# Fitting a nanobody to a helix and tail of Chlamydia CutA

This site on CutA, a divalent-cation tolerance protein from Chlamydia, poses a mixed chemical problem. A helix presents greasy side chains beside polar and charged ones, then gives way to a proline-rich tail. A binder has to cover the nonpolar surface while compensating any polar groups it takes out of water.

Target sequence: MTAVLILTSFPSEESARSLARHLITERLASCVHVFPKGTSTYLWEGKLCESEEHHIQIKSIDIRFSEICLAIQEFSGYEVPEVLLFPIENGDPRYLNWLTILSYPEKPPLSD

Starting nanobody: EVQLVESGGGLVQAGGSLRLSCVASGIIIEDDMMAWYRQPPGNERDWVATILGEFTRYADSVKGRFTVSRDNAKNTLYLQMNSLEPEDTATYYCWDYDNKIWGQGTLVTVSS

Co-folded model of the target and the binder:
Amino acid sequence: MTAVLILTSFPSEESARSLARHLITERLASCVHVFPKGTSTYLWEGKLCESEEHHIQIKSIDIRFSEICLAIQEFSGYEVPEVLLFPIENGDPRYLNWLTILSYPEKPPLSD
Amino acid sequence: EVQLVESGGGLVQAGGSLRLSCVASGIIIEDDMMAWYRQPPGNERDWVATILGEFTRYADSVKGRFTVSRDNAKNTLYLQMNSLEPEDTATYYCWDYDNKIWGQGTLVTVSS
């Protein structure tokens, strides 16, 4: 298992905060940072686009990624939300232990 | 050969105490995320407690009564069970999340 940083962006602060509460209460993540709105600039179908959205940083473990993706899709206002996974290469061991123990599932794992 | 071997189970009166041990061989568990699970007769395996470094988590049903700990010199995981109730009757298993290995289990029976 690996500690991970998952990045997404939501169009509304309310939905971002709802996602954050859900992820923490369901033990899918150990910490969620919802940032103030910013501007995304990109090209879409040849046109310059600007959108206001809230950057969200989710600290969890790799085995939670699929469940976090489903939660993001459920809570997002976007049809195809941005979801990016970044493995945490290194960190303070005490912090990584705290992050990991809070995000691990309570269900018994399947035995191999 | 890699093994986890639980011991310390038995028959105990309600209100009593037991200490379970899980001795690891063929692996070193000092830095591993370790847990106790229990399987009541005729039921699924339920999470009891988890330890990683200095951090611990407990199921609500055992919080304040059970304490998970380890002795790294003896490569052993412990579960101290106090104020036992008939509902604590189960086969208790240790689990190593890092090595993905179960112990064989030790039976605890709490009589009223």

All structures and outcomes here are computed predictions, not laboratory measurements. Numbering is sequential along each chain rather than by an antibody scheme.

At the start, the binder's CDR2 lies along the helix, with T50, L52, F55 and R57 around target I101. Binder M33 in CDR1 and Y97 in CDR3 meet target Y104, while W95 and several framework residues of the binder hold the tail. This design is the current lead until a variant improves on it.

## 1. L52E

The L52E variant, set against the current lead, is predicted to be a far weaker binder. Binder L52 rests against target N97, T100 and I101, but with glutamate there is no reliable bound structure. Burying an unpaired charge against the helix is probably too costly.

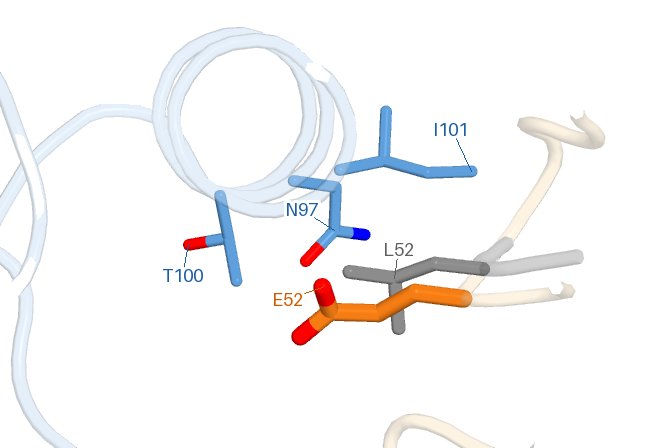
L52E beside target N97, T100 and I101, with the old side chain gray, the new one orange and target residues blue. In every panel, a dashed line is a polar contact in that particular model; only those that persist from model to model count as bonds in the text.

## 2. F55G

F55G seems to hurt predicted binding. The binder's phenyl ring spans target R94, N97, W98 and I101, whereas glycine only grazes I101. Losing this broad cover of the helix likely explains the drop, and F55 stays.

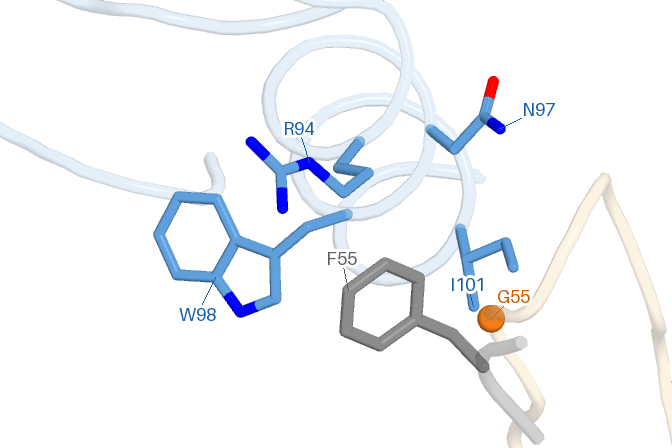
F55G beside target R94, N97, W98 and I101.

## 3. L52P

In terms of binding, L52P is expected to make the nanobody far inferior to the current lead. The variant cannot be placed on the target with confidence. Proline lacks leucine's reach toward the helix and restricts the backbone, so it may distort CDR2.

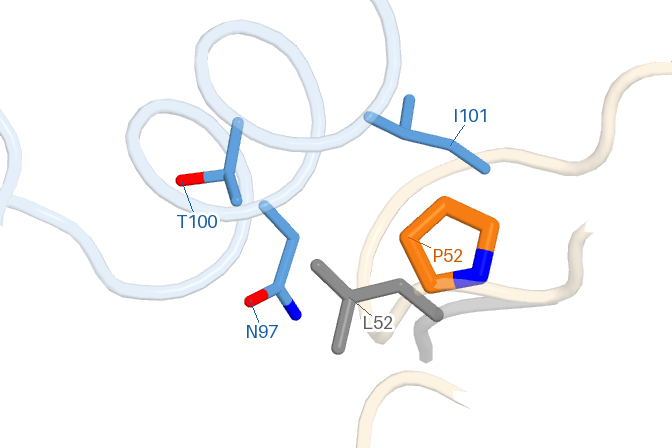
L52P laid onto the earlier design's pose, near target N97, T100 and I101.

## 4. Y97W

The Y97W variant is modelled as roughly equivalent to the current lead. Binder Y97 leans on target Y104; tryptophan instead touches target M1, P105 and P109. The larger ring apparently trades one patch for another without net benefit, and is not kept.

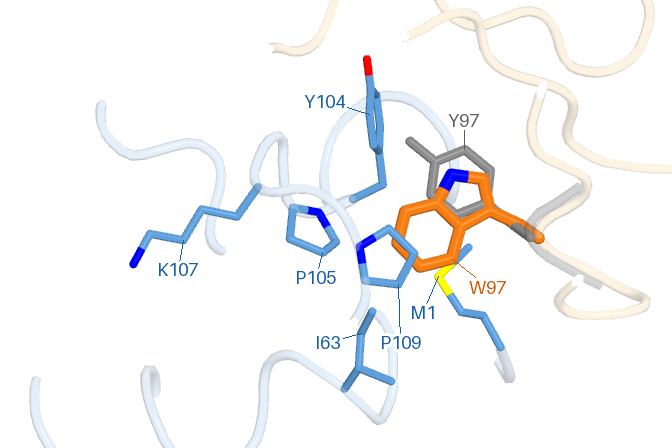
Y97W among target M1, Y104, P105 and P109.

## 5. L52D+R57K+Y97R

L52D+R57K+Y97R seems to hurt predicted binding badly, leaving no dependable complex. In the current lead, binder R57 forms a salt bridge with target E106 and hydrogen bonds to the backbone of target I101 and Y104, a network lysine would struggle to reproduce. The acid at binder position 52 recalls trial 1, but the blame cannot be divided among the substitutions.

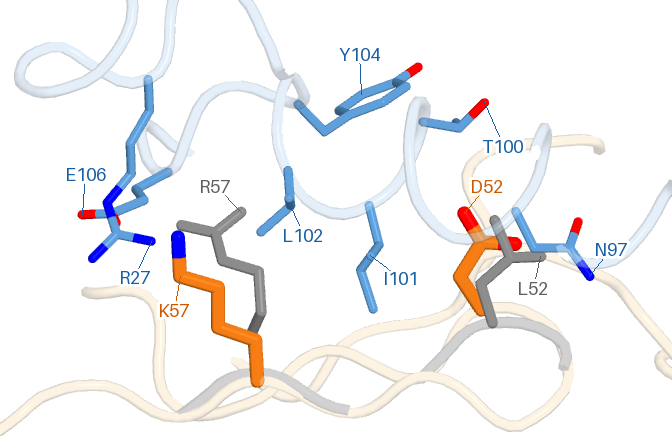
R57K and L52D laid onto the earlier design's pose, near target R27, N97, I101, Y104 and E106.

## 6. Y97D

Y97D is predicted to make the binder superior to the current lead. Aspartate keeps the contact with target Y104 and adds a hydrogen bond to it, plausibly because a carboxylate is a good acceptor for a tyrosine hydroxyl. Elsewhere, binder Y37 gains contact with target P109 and gives up its hydrogen bond to the backbone of target E106. Y97D is carried forward.

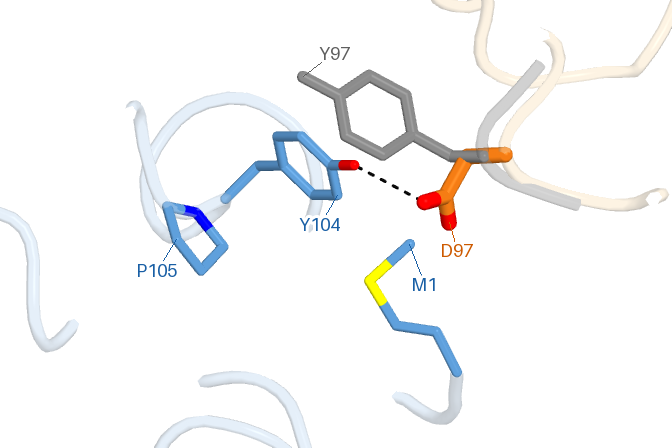
Y97D beside target M1, Y104 and P105.

## 7. G53N+T56I+D97E

The G53N+T56I+D97E variant is computed to bind about as well as the current lead. Binder E97 preserves the hydrogen bond to target Y104, suggesting that either acid can serve. Binder positions 53 and 56 only skim the helix, before and after. The current lead stands.

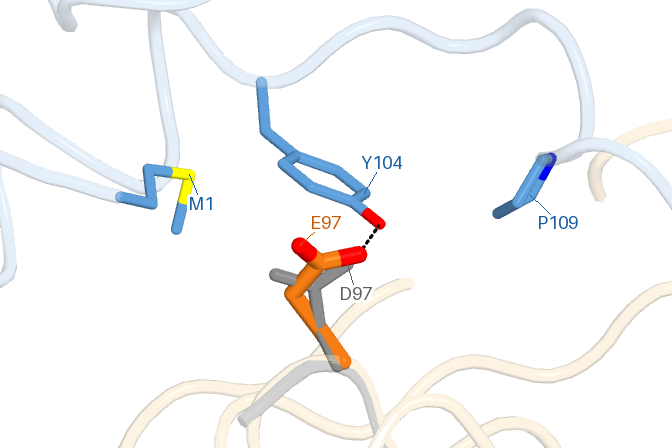
D97E beside target M1, Y104 and P109.

## 8. L52P+E54D+F55Y

L52P+E54D+F55Y appears to damage predicted binding severely, and its placement is uncertain. Binder L52, E54 and F55 all touch the helix in the current lead, E54 at target R94. Since L52P alone does similar harm, this trial says little about the two conservative substitutions.

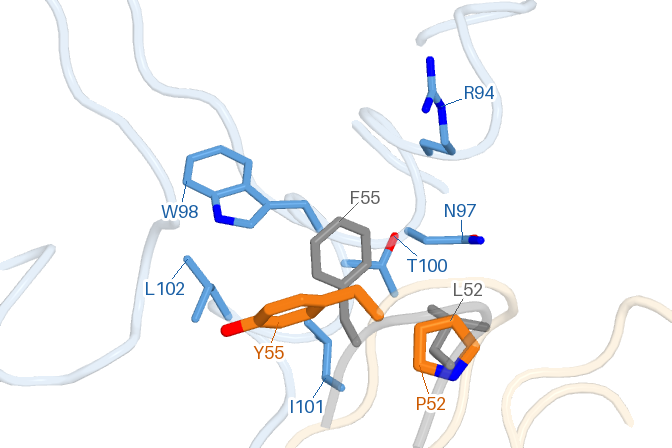
F55Y and L52P near target R94, N97, W98, T100 and I101.

## 9. E30K

E30K is expected to leave binding on par with the current lead. Neither glutamate nor lysine at this CDR1 position makes lasting contact with the target, which may be why reversing the charge matters so little. The current lead is unchanged.

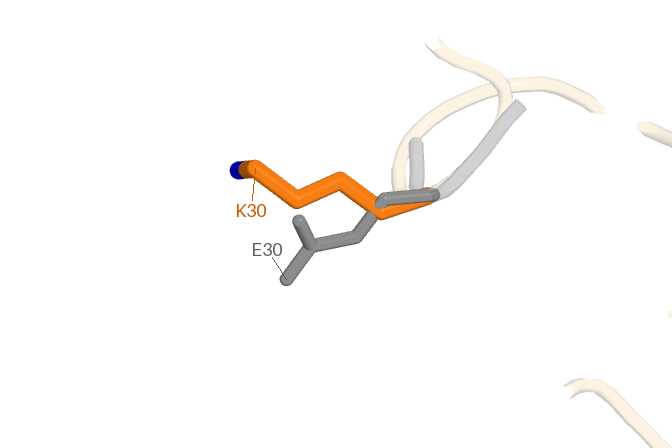
E30K, with no target residue close enough to be drawn.

## 10. W95L

The W95L variant is a weaker predicted binder than the current lead. Binder W95 lies against target P109, which leucine hardly reaches, and binder Y37 and W102 lose that proline too. Aromatic faces pair well with proline rings, so W95 may hold the tail in place for its neighbors. It is retained.

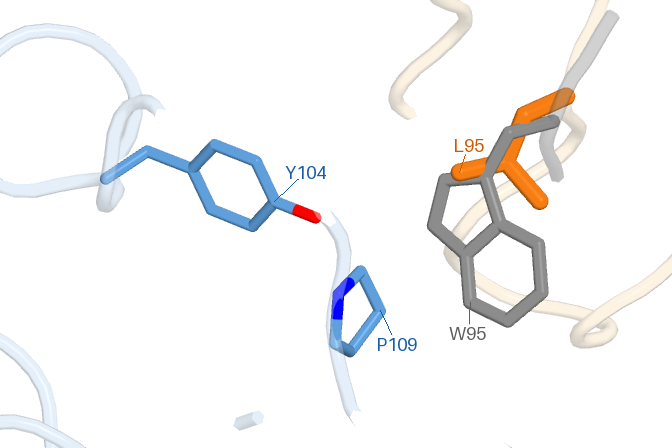
W95L beside target Y104 and P109.

## 11. L52S+F55W+T56I

L52S+F55W+T56I seems to hurt modelled binding and is dropped. Binder S52 keeps target I101 but loses N97 and T100. Binder W55 still covers the helix and hydrogen bonds to the backbone of target R94, while binder I56 remains peripheral. Binder R57 also loses its bond to the backbone of target Y104. Thinner packing at position 52 is a possible cause, though it is not isolated.

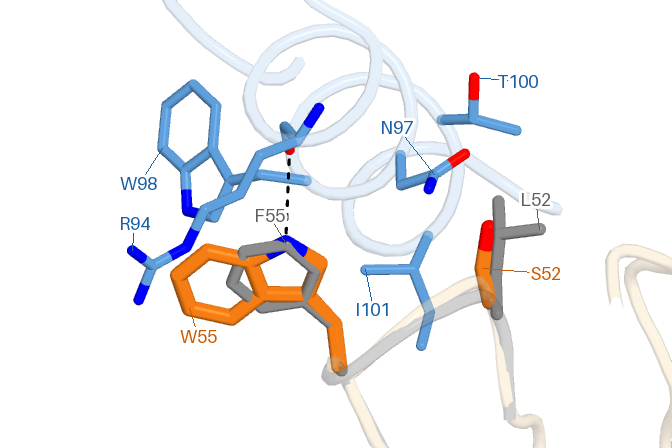
F55W and L52S beside target R94, N97, W98, T100 and I101.

## 12. L52N

In predicted binding, L52N puts the nanobody level with the current lead. Asparagine loses target T100, but still touches N97 and I101 and adds a hydrogen bond to the N97 backbone. Unlike glutamate, this neutral group of about leucine's size seems able to pay for its burial. With no gain, L52 stays.

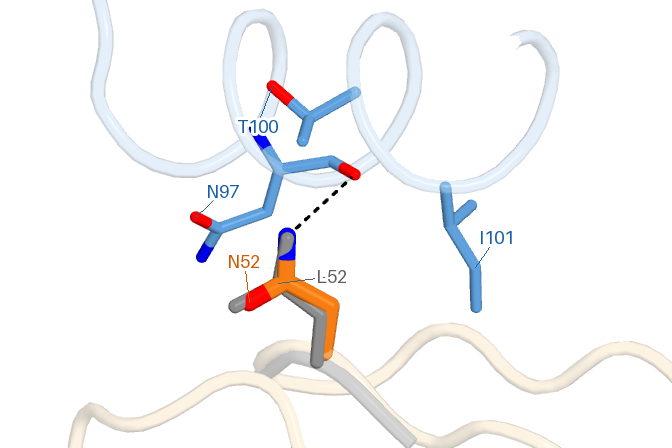
L52N beside target N97, T100 and I101.

## 13. E30K+M33L+N99H

The E30K+M33L+N99H variant is predicted to be a stronger binder than the current lead. Binder L33 keeps methionine's contacts with target M1 and Y104 but loses T100, while binder positions 30 and 99 have no stable contact before or after. The contacts do not explain the gain. E30K was neutral alone, and neither other substitution is isolated. All three are carried forward.

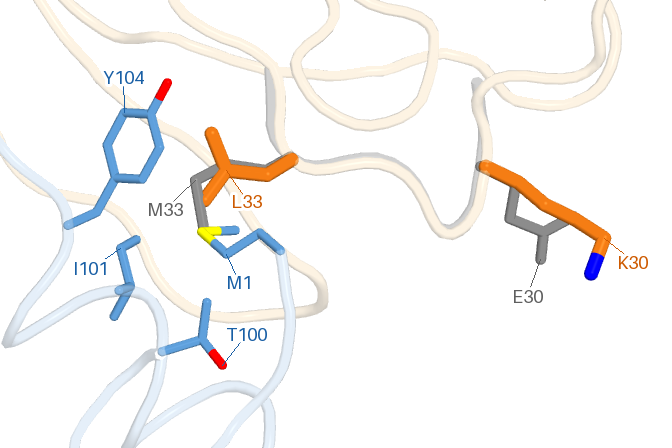
M33L and E30K, with target M1, T100, I101 and Y104.

## 14. L33R+L52I+G53Y

L33R+L52I+G53Y seems to hurt computed binding greatly. Binder R33 still meets target M1 and Y104, binder I52 adds target Y104, and binder Y53 settles against target N97. However, binder T50 shifts from target I101 to Y104, binder R57 leaves target L102, and binder W95 loses the hydrogen bond it makes to target Y104 in the current lead. Added charge or bulk may unsettle the interface, though no single substitution can be blamed.

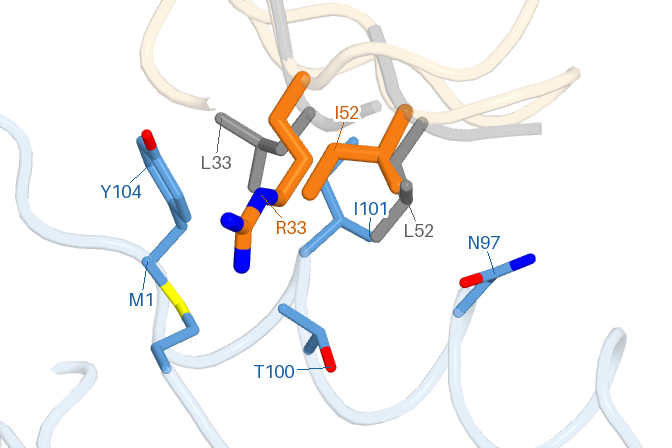
L52I and L33R among target M1, N97, T100, I101 and Y104.

## 15. L33A

L33A is expected to make the binder far inferior to the current lead. Alanine scarcely reaches target M1 and Y104. Binder T50 and D97 pick up contacts there, but binder W95 again loses its hydrogen bond to target Y104, and binder R57 its contact with target L102. Leucine probably fills a space that supports the surrounding fit.

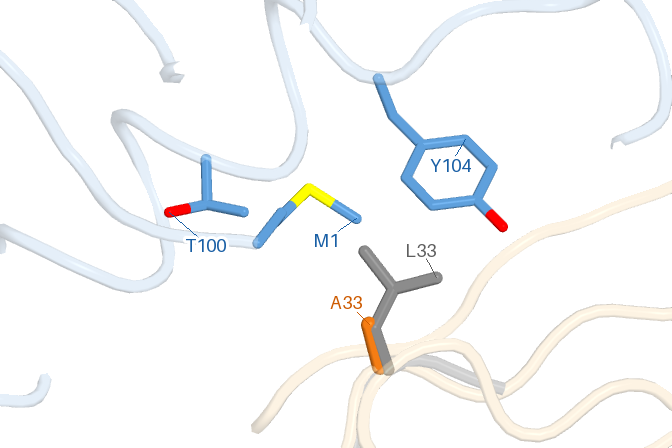
L33A beside target M1, T100 and Y104.

## 16. T50Y

The T50Y variant is modelled as a weaker binder than the current lead. Tyrosine keeps target I101, adds Y104 and P105, and hydrogen bonds to the P105 backbone. Yet binder R45 loses target P108, and binder R57 loses target L102. The large ring may win local contacts by displacing others, so T50 stays.

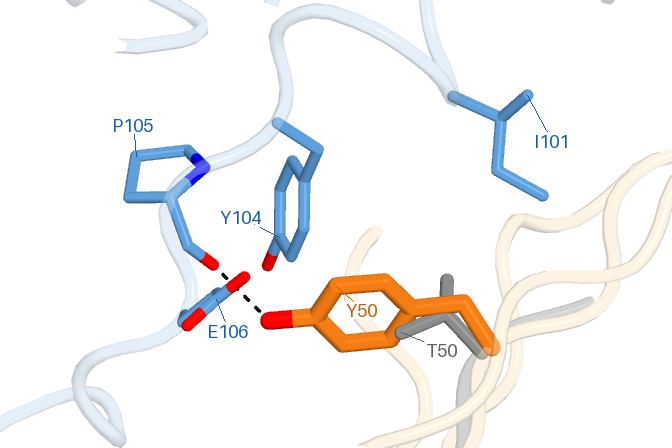
T50Y beside target I101, Y104, P105 and E106.

## What this target wants from a binder

The best design comes from trial 13 and carries E30K+M33L+Y97D+N99H. It is predicted to bind far better than the starting nanobody, with a confidently modelled interface.

Final sequence: EVQLVESGGGLVQAGGSLRLSCVASGIIIKDDLMAWYRQPPGNERDWVATILGEFTRYADSVKGRFTVSRDNAKNTLYLQMNSLEPEDTATYYCWDDDHKIWGQGTLVTVSS

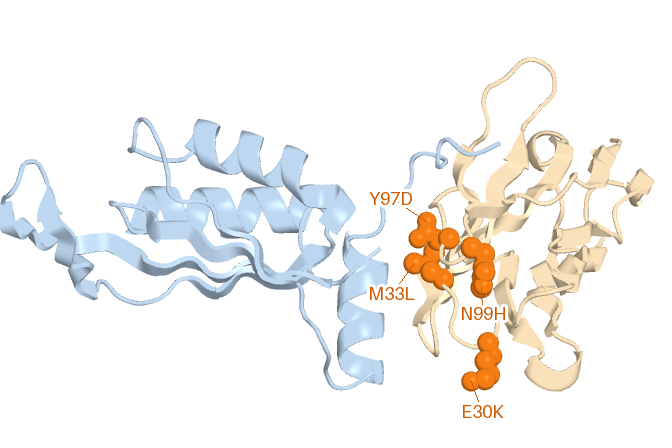
The final complex, with the target pale blue, the binder pale orange and side chains that differ from the start as orange spheres.

Along the helix, the predictions favor an aromatic ring at binder position 55 and a neutral, medium-sized side chain at 52, either leucine or asparagine. Compact threonine is preferred to tyrosine at 50. Binder E54 and R57 form salt bridges with target R94 and E106, respectively, although neither is tested alone.

Around target Y104, the predictions favor a nonpolar side chain of about leucine's size at binder position 33 and an acidic hydrogen-bond acceptor at 97. Along the tail, they favor keeping binder W95, which joins framework Y37, R45 and W102 in holding target P108 and P109.

The substitutions to avoid, by these predictions, are an acid or proline at binder position 52, a bulky ring at 50, and much smaller side chains at 33, 55 or 95.